A nanobody against a Streptomycetaceae serine protease

The target was a serine protease from Streptomycetaceae, possibly a single domain of it: MPWTHALTAAGLAVAAALGLPAQEAVPAASGSRLVLTLHSGESTSGRVQGSVVLECDPDGGSHPHPATACAALRAARGDLSAVRATRGVMCPMIYAPVTGEARGDWGGRTVRFTRTYGNRCSAAGESGGVFGF

The starting binder was a nanobody, numbered here sequentially along its chain: EVQLVESGGGLVQAGGSLRLFCAASGFISSLSGFAWLRQAPGKRREWVALIYFLGGTDYADSVKDRFTISRDNAKNTVSLQMNSLKPEDTAIYFCARFRNSRDPLWGQGTQVTVSS

Folding the sequences together gives this model.
């Protein structure tokens, strides 16, 4: 007996039964995780020069200076546009633009950030070390 | 004022390797960047490799994937590892340190000669 109506109603129950314990309420991760990328040029369409994962609270990931980068972000409450530049950085006076991109999560908030810097040194210095890779 | 002294140059056959060193005579701020430049006979001085604040690097296309710039904080030196050397890499190589609002400080250079 083909009961097409009963089979379609079971579809929602099957999705709910796809093997997750309903009460595996993982506490919201207290930390933050960003994928940081430097692109050649004035947009994110350029060649990737480097990409790292930054984890904060606890500080880590593949970023070479996670303590520095996380401190800069914490002081700015996770707002990369508000991060303070490192004072006294000595950069070359050349225009070799790179575009920094950050995507991920800061304390449960989605982060999407893009900014073009005059060169890779300026990216490191102006971002307080966030793009210092 | 800090002075820079390059060393490690010499004669090498094509396909070979050399490592150049740049020693500073005094304190080098972690906020400074460094460069290697080179000048072949009859040509303009050109940049080869840069190392920035926090260790980011950049290379001229002609040396990318063959040369590596690095810092040795314990020895107060910057180095250039040069692999897969070609006759066109023959030049005097200079180390330079970035300065705020001034031309870079650089040394006297070290000769690299690559024979075919």
């Amino acid at each position: 007996m083909p009961w097409t109506h009963a089979l379609t109603a079971a579809g929602l129950a099957v999705a709910a039964a796809l093997g997750l314990p309903a009460q595996e309420a993982v506490p919201a991760a207290s930390g933050s995780r960003l994928v940081l990328t430097l692109h050649s040029g004035e947009s994110t369409s350029g060649r990737v020069q480097g990409s790292v994962v930054l984890e904060c609270d606890p500080d880590g990931g593949s970023h070479p200076h996670p303590a520095t980068a996380c401190a800069a972000l914490r002081a700015a409450r996770g707002d990369l546009s508000a991060v303070r530049a490192t004072r006294g950085v000595m950069c070359p006076m050349i225009y070799a633009p790179v575009t920094g991109e950050a995507r991920g999560d800061w304390g449960g908030r989605t982060v999407r950030f893009t900014r073009t810097y005059g060169n890779r040194c300026s990216a490191a210095g102006e971002s307080g070390g966030v793009f210092g890779f | 004022e800090v002075q820079l002294v390059e060393s490690g140059g010499g004669l090498v056959q094509a396909g070979g390797s050399l490592r150049l060193f740049c020693a500073a005579s005094g304190f080098i701020s972690s906020l400074s960047g460094f460069a290697w430049l080179r000048q072949a006979p009859g040509k303009r001085r050109e940049w080869v490799a840069l190392i920035y604040f926090l260790g980011g690097t950049d290379y001229a296309d002609s040396v990318k994937d063959r040369f590596t710039i690095s810092r040795d904080n314990a020895k107060n030196t910057v180095s250039l590892q040069m692999n897969s050397l070609k006759p066109e890499d023959t030049a005097i190589y200079f180390c330079a340190r970035f300065r705020n609002s001034r031309d870079p400080l650089w040394g006297q250079g070290t000769q690299v000669t690559v024979s075919s």

The site combined a target loop, T86 to I94, with helical residues from R120 to G125 and neighbors such as H65 and G132. Binder L31 in CDR1 and F98 in CDR3 lay against that loop, while Y52, F53 and L54 in CDR2 covered the helix and its surroundings. All structures and binding effects here were computed, and none was measured.

When F53W+F98L went into the binder, predicted affinity held, so the start remained the incumbent. Binder F53 had rested on target T86, V89, A124 and G125, and the larger tryptophan also reached T68, G128 and G129. Leucine at 98 kept target P92 but lost M90 and C91, so gain and loss may have cancelled.

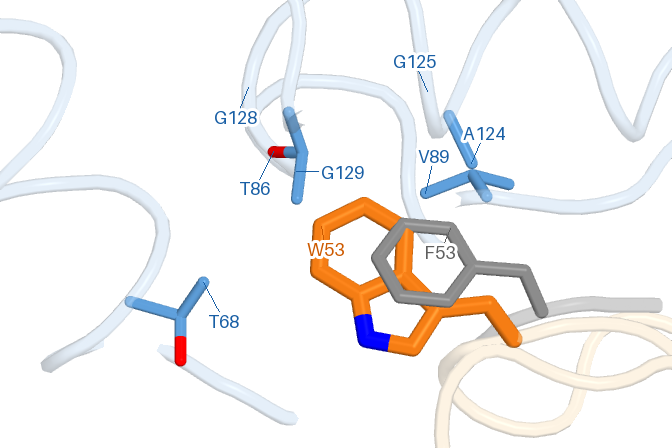
F53W beside target T86, V89, A124 and G128, with the old side chain gray, the new one orange and the target blue. Here and below, any dashes link polar atoms that lie close in one sampled model; the text follows the consensus of the predictions, so the two can differ.

Swapping in D58Y+F98L left a binder predicted to be weaker. The new tyrosine only grazed target A96, while leucine this time kept the phenylalanine's partners. Elsewhere, binder W47 gained target P92 and I94, but binder S32, Y52 and L54 lost contacts. Neither edit could be blamed alone.

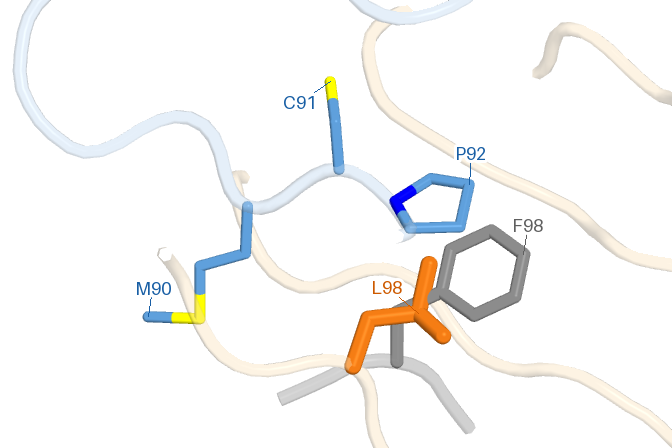
F98L with target M90, C91 and P92.

The F98L+N100K mutant performed worse than the incumbent in the model. Binder L98 again retained only target P92, and K100 merely brushed M90. A broad ring may cover this loop better than leucine does, although F98L was never tried alone.

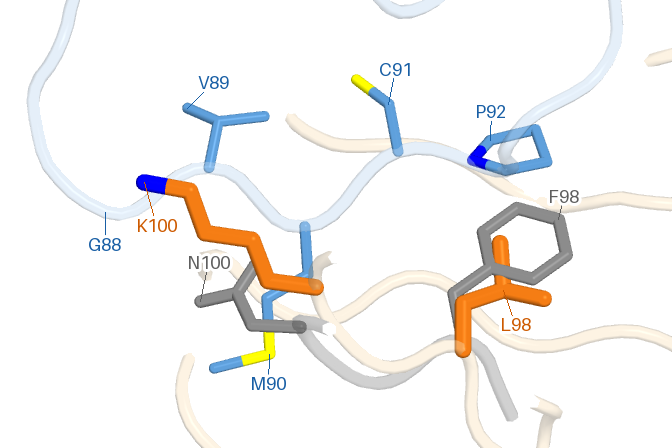
F98L and N100K along target G88 to P92.

F53V made the binder far worse by prediction, with no reliable pose. Valine is presumably too short to bridge target V89 and A124 as the ring had.

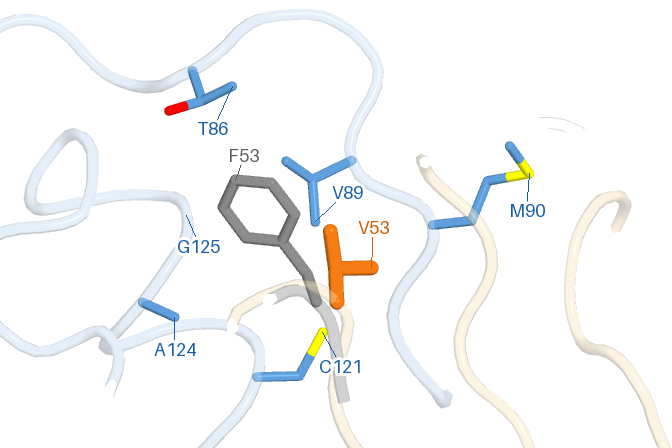
F53V laid onto the earlier pose, near target T86, V89, A124 and G125.

T57Q+N100K was predicted to give a better binder, and it became the incumbent. The contacts did not explain why. The backbone hydrogen bond from binder position 57 to target R120 faded to a light touch, and lysine at 100, like asparagine before it, only skimmed V89 and M90.

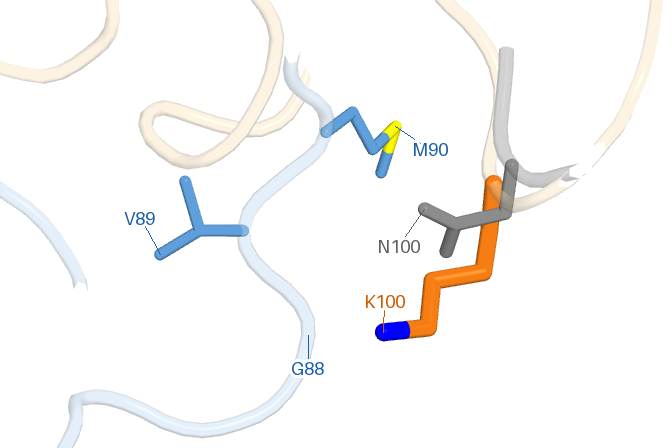
N100K near target G88, V89 and M90.

When G56I was introduced into the incumbent, modelled binding held steady, and the edit was not kept. Where glycine had hardly met the target, isoleucine settled against R120, G132 and F133. Binder L54 lost target G129 and G132, however, perhaps offsetting the gain.

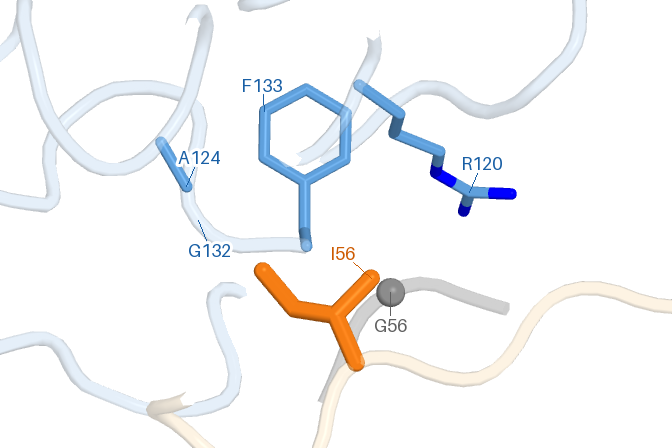
G56I against target R120, G132 and F133.

With G56Y+K100W in the binder, predicted affinity fell steeply. No dependable pose emerged. Both positions had only brushed the target, and a bulky ring may have been too much at either.

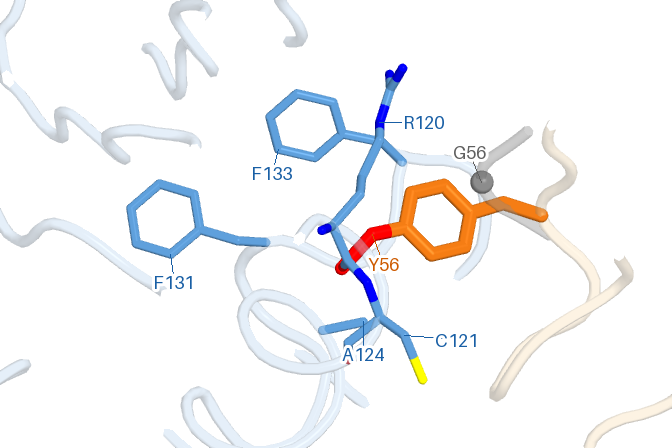
G56Y near target R120, C121 and F133.

Swapping in S32F+F53Y gave a weaker predicted binder. Binder F32 lay on target M90, as serine had, and Y53 kept the old ring's contacts while adding a hydrogen bond to target T86. Crowding at 32 or the cost of burying a hydroxyl could have been responsible.

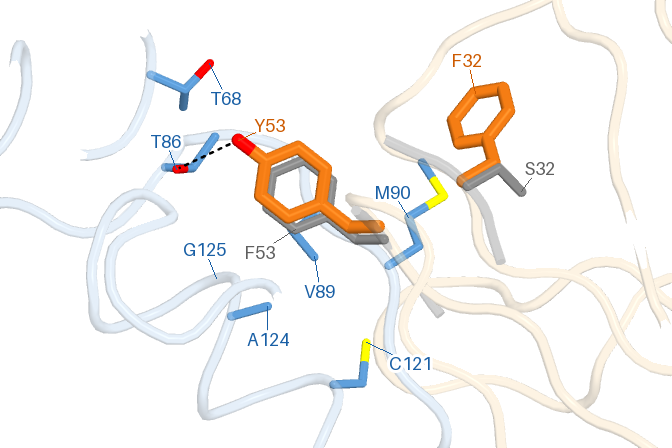
F53Y and S32F with target T86, V89, M90 and A124.

The F53L mutant fared far worse than the incumbent in the prediction, and could not be placed with confidence. Together with valine, leucine suggested that being hydrophobic was not enough here, and that the surface around target V89 and G125 suited a large, flat ring.

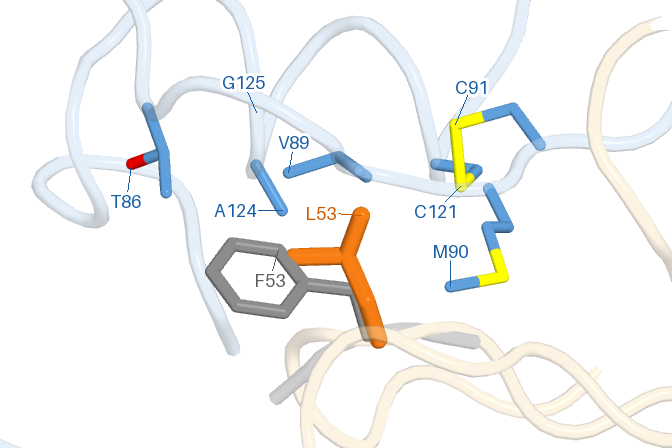
F53L laid onto the earlier pose, near target T86, V89, A124 and G125.

L31F+L54V made the computed binding much poorer, leaving no trustworthy pose. Binder L31 had covered target G88 and V89, with a backbone-to-backbone hydrogen bond to M90. Binder L54 had lain on target H65, G129 and G132, with a backbone hydrogen bond to H65. Either change of shape might have disturbed these close fits.

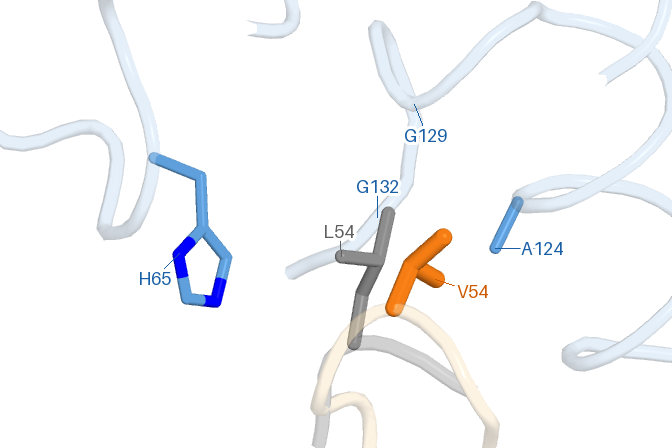
L54V near target H65, G129 and G132.

L31R+G33L came out as a far worse binder in the model. Arginine kept the leucine's contacts, added target T86 and hydrogen-bonded to the R87 backbone, while binder L33 pressed on target M90 and P92. But binder S32 lost M90 and F98 lost C91, hinting that the added bulk displaced its neighbors.

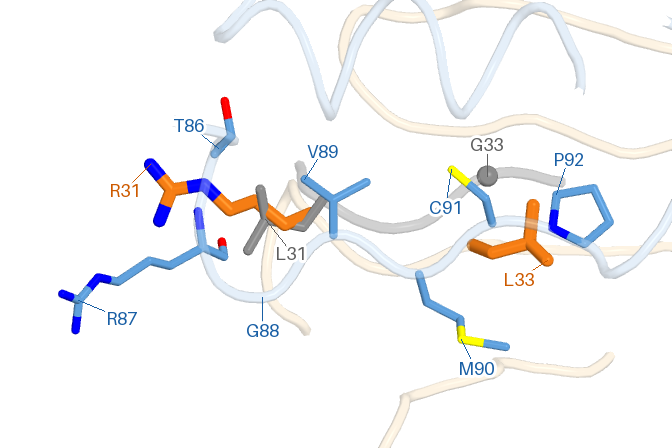
L31R and G33L along target T86 to P92.

When Y52W+L54T entered the incumbent, predicted binding declined sharply, and the pose became uncertain. Binder Y52 had fitted against target P92, R120 and C121, where tryptophan may be too wide. Threonine also put a shorter, polar side chain beside target H65, so the cause stayed open.

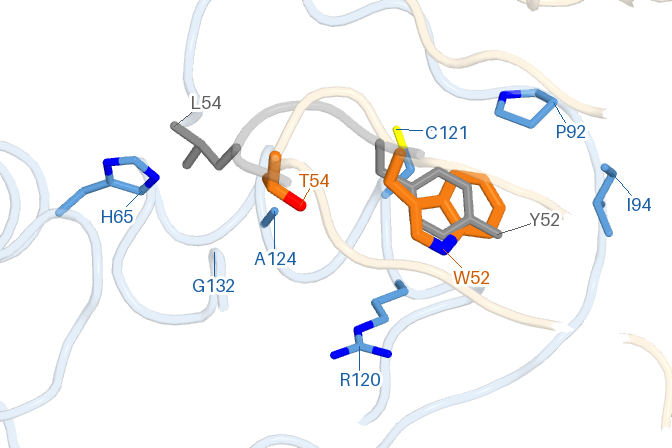
Y52W and L54T near target H65, P92, R120 and C121.

Putting in L50I+K100N lowered predicted affinity greatly. Binder position 50 lost its faint touch on target P92, while the restored asparagine leaned on M90. Binder Y52 let go of P92, and F98 of M90 and C91, which suggested a looser grip on the loop.

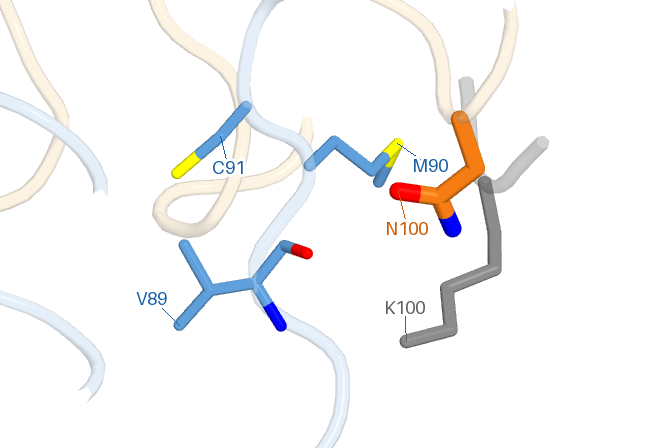
K100N beside target V89, M90 and C91.

Swapping in F53L+F98W left the binder far weaker by prediction, without a credible pose. F53L had done that alone, so little could be learned about tryptophan at 98.

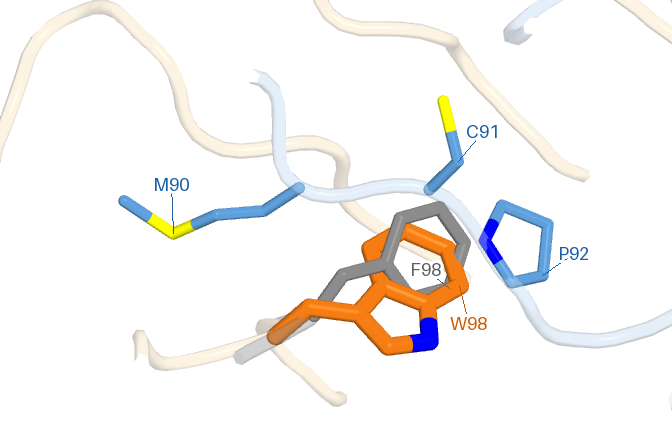
F98W laid onto the earlier pose, near target M90, C91 and P92.

The Y52T+R99K mutant was predicted to perform on par with the incumbent, which stayed in place. Threonine kept target R120 and C121 but lost P92, and position 99 still only grazed M90. Binder G33 gained a backbone hydrogen bond to target M90, and W47 met I94 and A96, possibly making up for contacts lost here and at binder S32, L54 and F98.

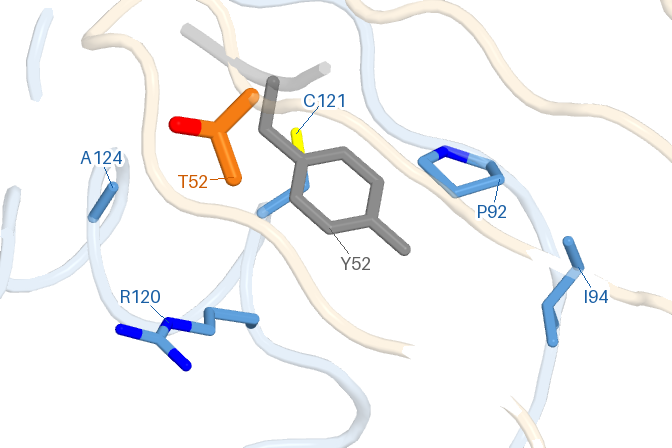
Y52T with target P92, R120 and C121.

F53W+G56P made the binder better in the prediction, and this mutant took over as the incumbent. Tryptophan kept the old contacts and extended over target G128 and G129, where glycines let a ring lie close. Proline met target R120, G132 and F133 without costing binder L54 its contacts, and may have stiffened CDR2. The credit could not be divided.

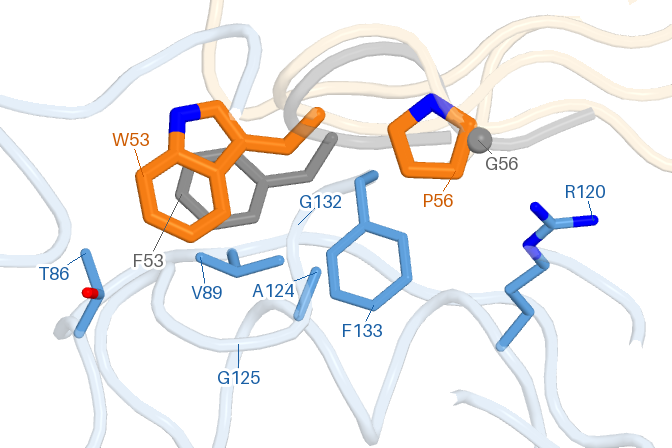
F53W and G56P with target V89, R120, A124, G132 and F133.

Y52L was predicted to be a far worse binder. Leucine kept target R120 and C121 but lost P92, as the tolerated threonine had in an earlier background, so that loss alone was an unlikely cause. Here binder P56 also slipped off target R120 and G132, and Q57 lost a backbone hydrogen bond to R120 that the incumbent had regained, suggesting that CDR2 had shifted.

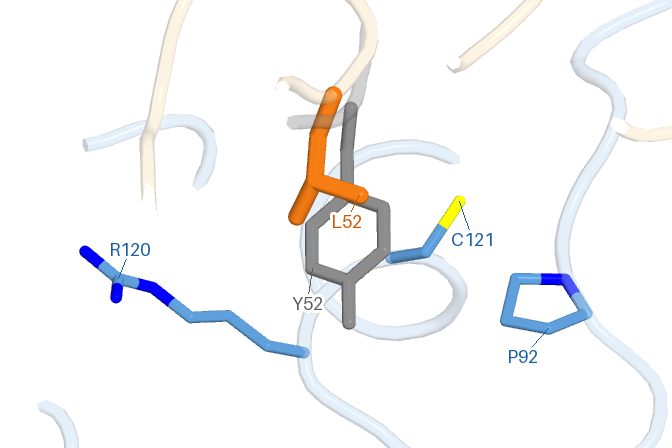
Y52L with target P92, R120 and C121.

When G55D was introduced, modelled binding improved, and the edit was kept. Neither glycine nor aspartate made steady contact with the target. Binder S32 lost target M90, and binder K64 returned near the like-charged target R47, so the contacts offered no explanation. An effect on loop shape or overall charge was possible.

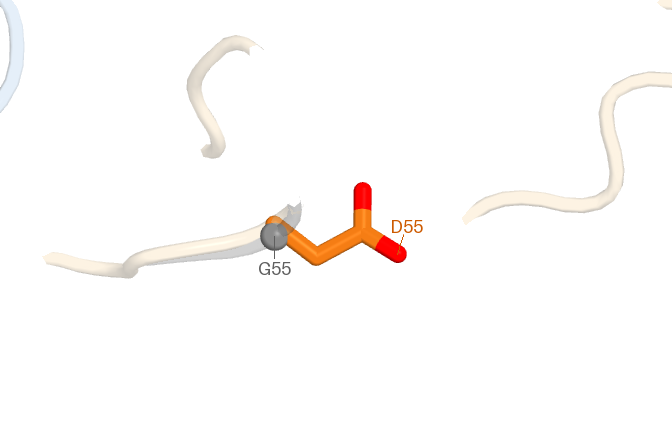
G55D, with no target residue close enough to be drawn.

That mutant was the best overall. It carried F53W+G55D+G56P+T57Q+N100K, had a confidently modelled interface, and was predicted to bind far better than the start: EVQLVESGGGLVQAGGSLRLFCAASGFISSLSGFAWLRQAPGKRREWVALIYWLDPQDYADSVKDRFTISRDNAKNTVSLQMNSLKPEDTAIYFCARFRKSRDPLWGQGTQVTVSS

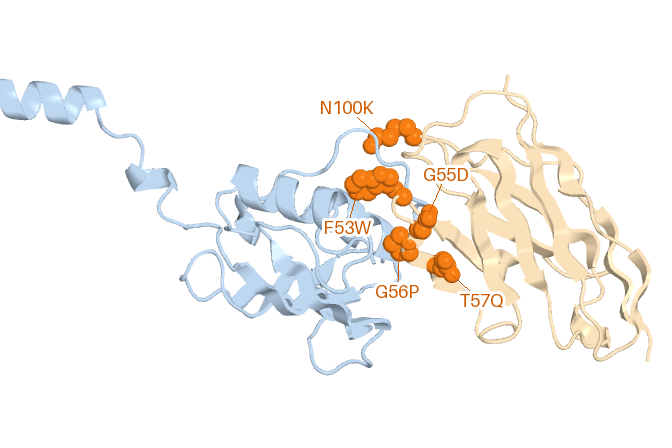
The final complex, with the target pale blue, the binder pale orange and the side chains changed from the start as orange spheres.

For this target, the predictions favored above all a large aromatic at binder position 53, spanning target V89 and the A124 to G129 surface. Around it they favored Y52 against target P92, R120 and C121, F98 along M90 to P92, and leucines at 31 and 54, whose backbones bonded to target M90 and H65, although the evidence for 31, 54 and 98 came only from paired edits. The best design also had a compact proline at 56 against target F133, aspartate at 55, and Q57 and K100 hydrogen-bonding to target R120 and the V89 backbone.

The predictions disfavored valine or leucine at binder position 53 and leucine at 52, and more tentatively extra bulk at 31 to 33 or a large ring at 56. New contacts often came at a neighbor's expense, so the designs to prefer were those that kept hold of both the target's loop and its helix.